# Substitutions in a minibinder against a family I36 peptidase inhibitor

The target is a family I36 peptidase inhibitor from Actinoplanes campanulatus, or possibly one domain of it.

Target sequence: MAAVVGVSSPAFAIHQPDPFSCSWNRTFGSGDFLWLKILQTNPSAPWTPLCFVDAGSAWDLNVRSVVGLHTGNNAGIIGSDTVLWAFPKWHDDFTNYGTVRHLTIYS

Starting binder, 73 residues: QPPLSVRMSYEEMKRIRRDVFARMGLDESAYRSYVNPDGGPYSLYLAPPDTPKGREAARRVDERLRRYLEANQ

Modelled complex:
């Protein structure tokens, strides 16, 4: 059983790991990070991941051109300009979310 | 379309957050801005204050969003 970390959480609640760690988790790792799939015009890589880790809330995000979601080992709520959805763990889709404004990852 | 998603505007999300803060007597200036320490394409967002009141505000916002989902499915 994982230890409960419930009190006075550290300053590193929900955050974005560096692009190398994100790419490694997606390509060679467990895929347990959450990532937004961000549209690119590069023909060899039509989208790129933006990862989030650890529980917490991120408000007033401005992540544009989100064309999919991979939730990994995370459940929570995602909100865009038009959509609110409570996502389960291990969900993967190519839904056009547009601009993502809100993300909460639960413990 | 994700299953069981609902329409909700960014303006409505902000209104809910502001209402929670107002009812708790919290000032919006108590928000913390996070700069992603590892770098990334989107390095800035707001987080609730890392205090008991800030965590409760986050819980109330989440509760309001979940209620909205349940009421509008």
């Amino acid at each position: 059983m994982a230890a409960v970390v419930g009190v006075s959480s550290p300053a590193f609640a929900i955050h974005q790991p560096d692009p190398f760690s994100c790419s490694w988790n997606r390509t060679f790792g467990s895929g347990d990070f959450l990532w937004l799939k961000i549209l690119q015009t590069n023909p060899s890589a039509p989208w790129t991941p933006l990862c989030f880790v650890d529980a917490g809330s991120a408000w007033d995000l401005n992540v544009r051109s989100v064309v999919g979601l991979h939730t990994g080992n995370n459940a929570g709520i995602i909100g865009s300009d038009t959509v609110l959805w409570a996502f389960p763990k291990w969900h993967d889709d190519f839904t056009n979310y547009g601009t993502v404004r809100h993300l909460t990852i639960y413990s | 379309q994700p299953p069981l998603s609902v329409r909700m505007s960014y303006e409505e999300m902000k209104r809910i957050r502001r209402d929670v803060f107002a009812r708790m007597g919290l000032d919006e200036s108590a928000y913390r801005s996070y700069v992603n320490p590892d770098g990334g394409p989107y390095s800035l967002y707001l987080a609730p204050p890392d205090t008991p009141k800030g965590r409760e505000a986050a819980r109330r916002v989440d509760e309001r969003l979940r209620r909205y989902l349940e009421a509008n499915q």

The site spans two target strands, one bearing W59 and the other L84 and W85, along with nearby loops that supply Q16, D60 and Y106. All structures and binding effects here are model predictions, and experiments might show otherwise. Each mutant changes the binder and is compared with the baseline, the best design so far.

## 1. Y10→F + A58→R

Binder Y10, in helix 1, hydrogen-bonds to target D60 and lies against D60 and R101, while binder A58 grazes target S57 and W59. The mutant comes out behind in the prediction. F10 keeps the packing but has no hydroxyl for the bond, a plausible cost, although R58, now against target G56 and S57, may contribute.

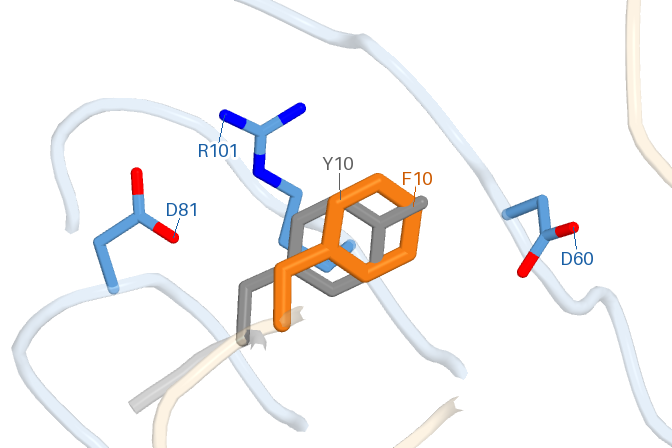
Y10→F beside target D60, D81 and R101, with the old side chain gray, the new one orange and target residues blue. Dashes in these pictures mark polar contacts in a single prediction; the description keeps to bonds found in a majority of the models.

## 2. P3→A + V61→T + L65→T

Binder P3 packs and makes a backbone hydrogen bond with target W85. In helix 2, V61 rests on target W59, and L65 on target L84 and H102. Predicted binding is much worse, with no reliable pose. Two hydroxyls on a greasy helix face could be responsible, as could losing the proline.

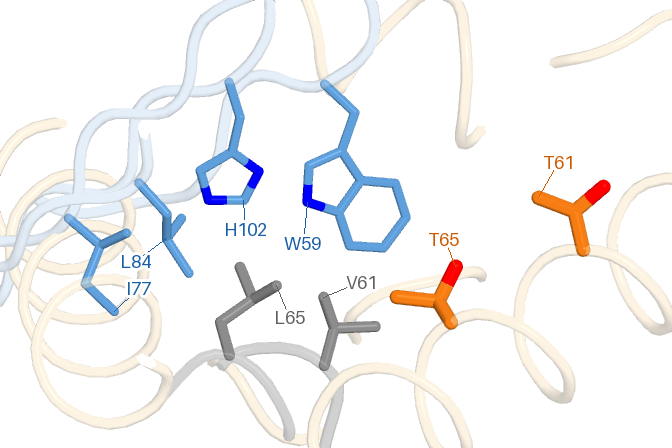
L65→T and V61→T, overlaid on the earlier pose, near target W59, I77, L84 and H102.

## 3. Y34→R + Y68→N

Binder Y34, in strand 1, has no persistent target contact, and Y68 only brushes target L84. The pair is computed to be strongly unfavorable, and the model cannot place the binder with confidence. The contacts do not explain this; perhaps one tyrosine supports the binder's fold.

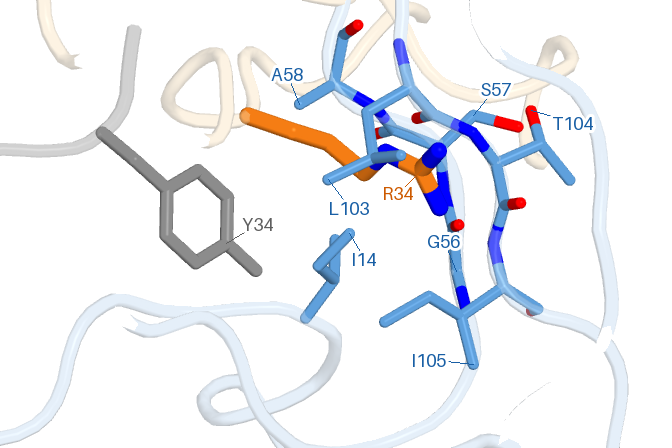
Y34→R, overlaid on the earlier pose, near target I14, S57, A58 and T104.

## 4. P41→V + L46→V + P48→K

Binder P41 sits on target L50, and P48 on target S57 and W59. Between them, L46 pairs its backbone with target W59 and packs against W59 and D60. These substitutions are predicted to weaken binding. The pose shifts: V46 loses its contacts, V41 leaves target L50, and K48 retains only target W59. New backbone bonds from the binder's N-terminal region apparently cannot make up for this.

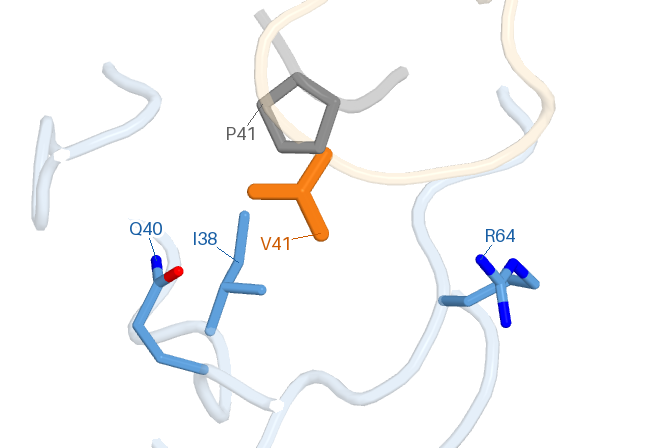
P41→V near target I38, Q40 and R64, with the old binder overlaid on the new pose.

## 5. Y42→F + L65→Q

Binder Y42 covers target L50 and V63 and bonds through its backbone to target Q16. L65 lies on target L84 and H102. The mutant falls far behind in the prediction and has no dependable pose. Phenylalanine keeps the ring, so I suspect the polar glutamine, though neither is tested alone.

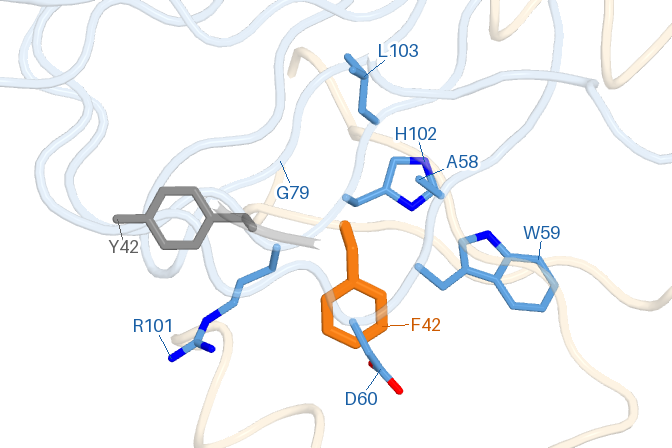
Y42→F, overlaid on the earlier pose, with target W59, D60, R101 and H102 drawn.

## 6. F21→W + R32→N + L46→F

Binder F21 and L46 both touch target W59, while R32 makes no lasting target contact. This mutant is predicted to bind worse. W21 still meets the tryptophan; F46 keeps its backbone bond but packs only on target D60. Two larger rings may fit poorly around target W59.

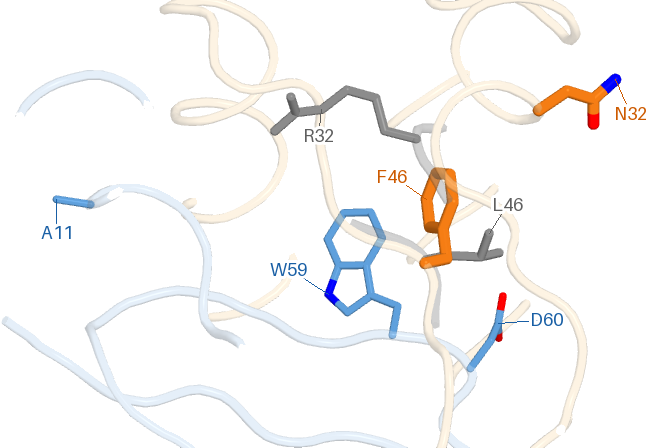
L46→F and R32→N with target A11, W59 and D60.

## 7. K14→H + D62→L

Binder K14 skims target D60, and D62, in helix 2, packs and hydrogen-bonds with target Y106. The substitutions are predicted to weaken binding sharply, leaving the placement uncertain. Leucine's side chain cannot accept a hydrogen bond, which makes it the likelier cause.

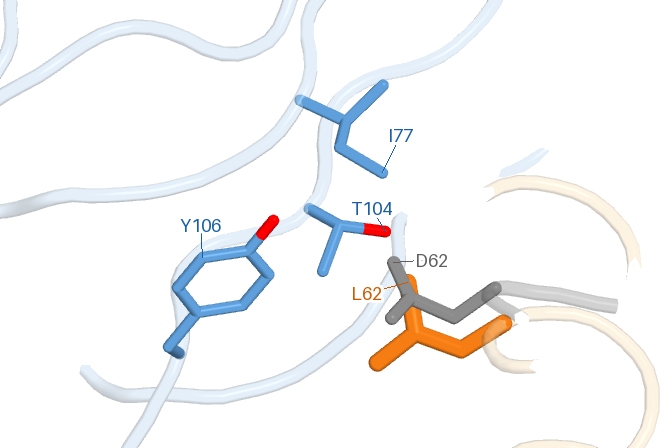
D62→L near target I77, T104 and Y106.

## 8. R7→Q + Y10→D + N36→T

Binder R7 lightly touches target T82, Y10 bonds to target D60, and N36 bonds to the backbone of target Q16. The combination is computed to be very unfavorable, and no convincing pose emerges. Aspartate removes the ring and would put negative charge near target D60 and D81, though shortening N36 may also matter.

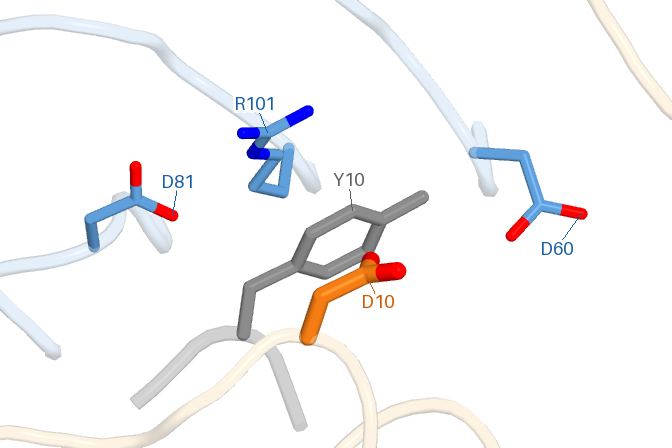
Y10→D near target D60, D81 and R101.

## 9. G39→D + S43→A

Of these binder loop residues, G39 has no consistent target contact and S43 just reaches target Q16. Predicted binding is essentially unchanged, so the baseline stays. D39 finds no partner, and A43 takes over from binder Y42 the backbone bond to target Q16, perhaps an even trade. Binder P3 also loses its bond to target W85.

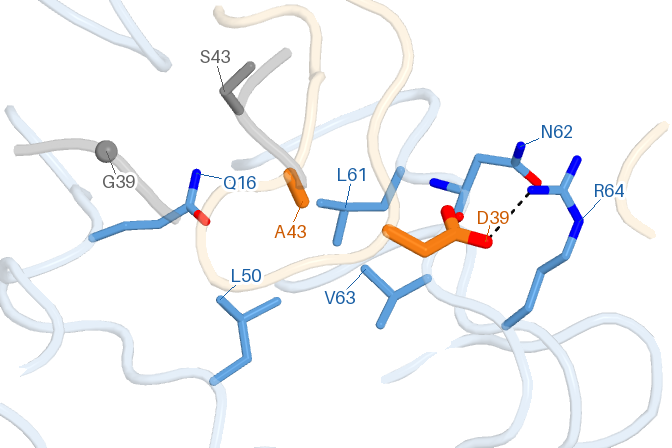
S43→A and G39→D near target Q16, L50, V63 and R64.

## 10. Y10→W + M13→A

On helix 1, binder Y10 engages target D60 and R101, and M13 lies over target G79 and S80. The prediction puts this mutant far behind, without a trustworthy pose. Tryptophan lacks the tyrosine hydroxyl, and alanine probably leaves a gap where methionine fitted.

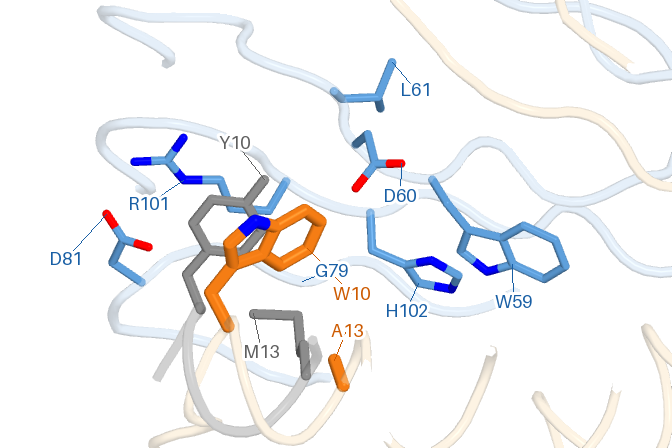
Y10→W and M13→A near target W59, D60, G79 and R101.

## 11. K14→R + Y42→N + S43→A

Binder K14 and S43 graze target D60 and Q16, respectively, while Y42 packs on target L50 and V63. The mutant comes out level in the prediction and is not kept. N42 gives up target L50 but retains V63 and the backbone bond to Q16, suggesting that the ring is dispensable. R14 and A43 remain peripheral.

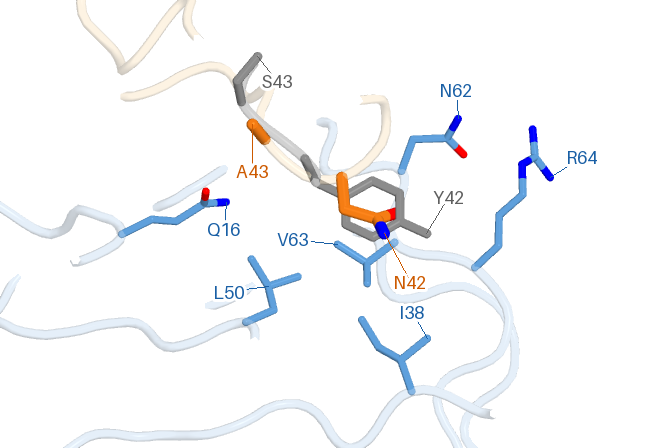
Y42→N and S43→A near target Q16, L50 and V63.

## 12. F21→L + Y34→K

Binder F21 rests against target W59, and Y34 has no regular partner on the target. The computed effect is neutral, and the baseline stands. L21 lets go of the tryptophan, while K34 brushes target A13, I14 and H15. Neither ring seems essential, which shifts suspicion in mutant 3 toward Y68→N or arginine specifically.

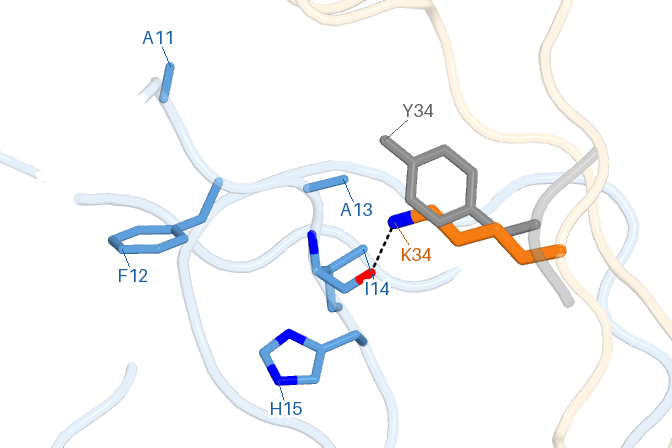
Y34→K near target A13, I14 and H15.

## 13. M13→Y + D62→G

Binder M13 covers target G79 and S80, and D62 bonds to target Y106. The mutant is predicted to bind far worse, and its pose is unresolved. A rigid ring may not fit where flexible methionine does, while glycine removes the bond and tends to destabilize helices.

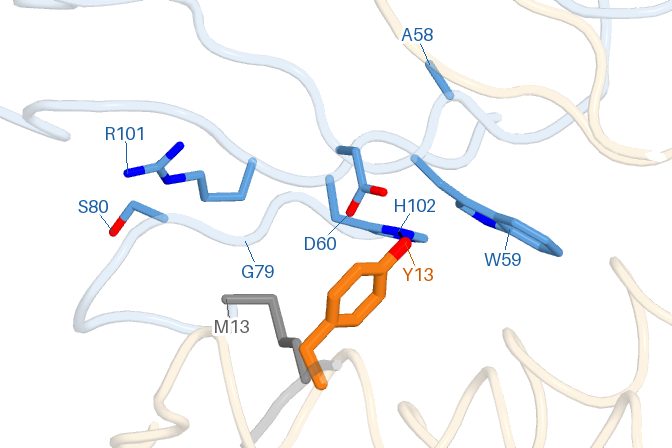
M13→Y near target W59, G79 and S80.

## 14. Q1→R + L44→K

Binder Q1 grazes target V83 and T95, while L44, in strand 2, makes no sustained target contact. The pair comes out ahead in the prediction and becomes the baseline. R1 brushes target T95, and K44 just reaches target D60 and L61. Added positive charge may suit this acidic surface, but such faint contacts leave the cause open.

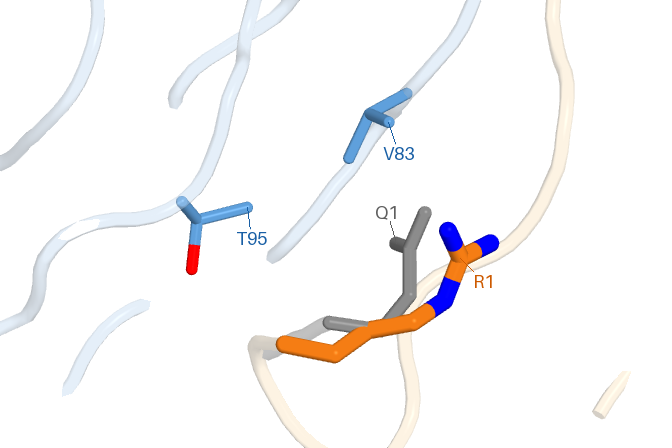
Q1→R near target V83 and T95.

## 15. V6→M + F21→I + L46→V

Binder V6 packs and pairs its backbone with target L84. F21 touches target W59, and L46 both W59 and D60. Against the new baseline, this set is computed to be highly unfavorable. The backbone bond of M6 moves to target T82, I21 hardly reaches target W59, and V46 loses target D60. Altered strand pairing and thinner packing could both contribute.

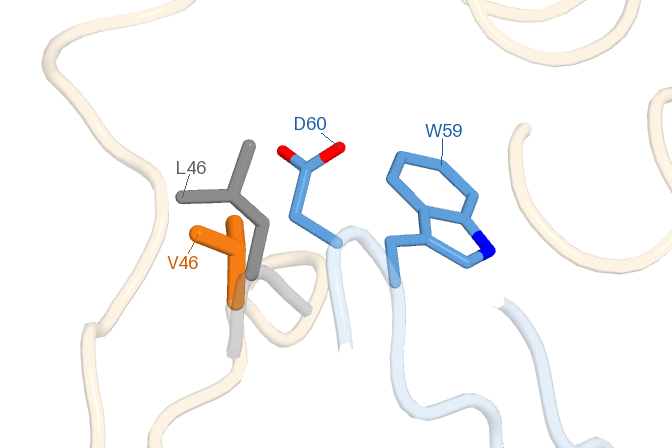
L46→V beside target W59 and D60.

## 16. S5→A + M8→I + F21→L

In the N-terminal loop, binder S5 lies on target W85 and M8 on target L84; F21 meets target W59. The substitutions are predicted to strengthen binding and are kept. A5 stays on target W85, while L21 leaves target W59. I8 makes backbone bonds with target T82 and V83 and packs on V83 and L84.

The pose shifts, and binder Y10 gains bonds to the backbones of target D60 and D81, while binder R17 loses its salt bridge to D60. Isoleucine's preference for an extended backbone may promote the pairing, though no mutant isolates it.

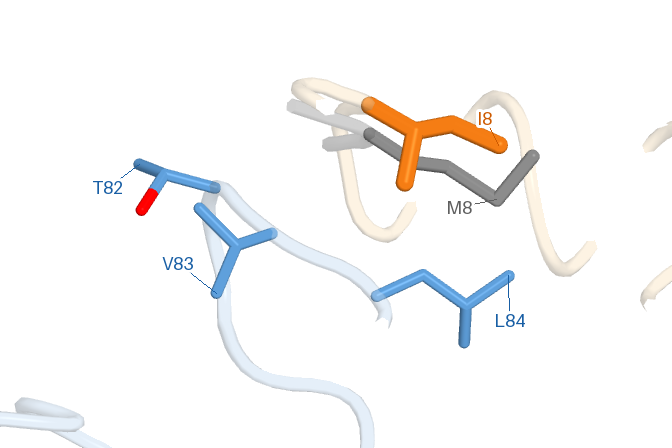
M8→I beside target T82, V83 and L84.

## What the target wants

Mutant 16 is the best design overall. It carries Q1→R + S5→A + M8→I + F21→L + L44→K and is predicted to bind better than the start, with a confidently modelled interface.

Final binder: RPPLAVRISYEEMKRIRRDVLARMGLDESAYRSYVNPDGGPYSKYLAPPDTPKGREAARRVDERLRRYLEANQ

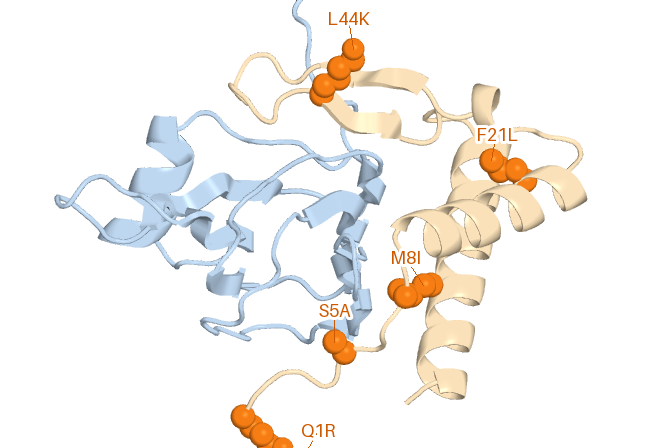
The final complex, with the target pale blue, the binder pale orange and side chains that differ from the start as orange spheres.

The predictions favor backbone pairing in two places: binder V6 and I8 along target T82 to L84, and binder L46 with target W59. Around these they favor nonpolar side chains, with binder M13, L46, V61 and L65 on target W59, and binder I8, L65 and L69 on target L84. The polar contacts to preserve are binder Y10 with target D60 and binder D62 with target Y106, with basic residues at binder positions 1 and 44 as a possible help. Binder positions 21, 42 and 43 appear to allow smaller side chains.

The predictions argue against polar residues at binder position 65, valine or phenylalanine at 46, and replacing binder Y10, M13 or D62. Every mutant combines substitutions, so each of these preferences remains an inference.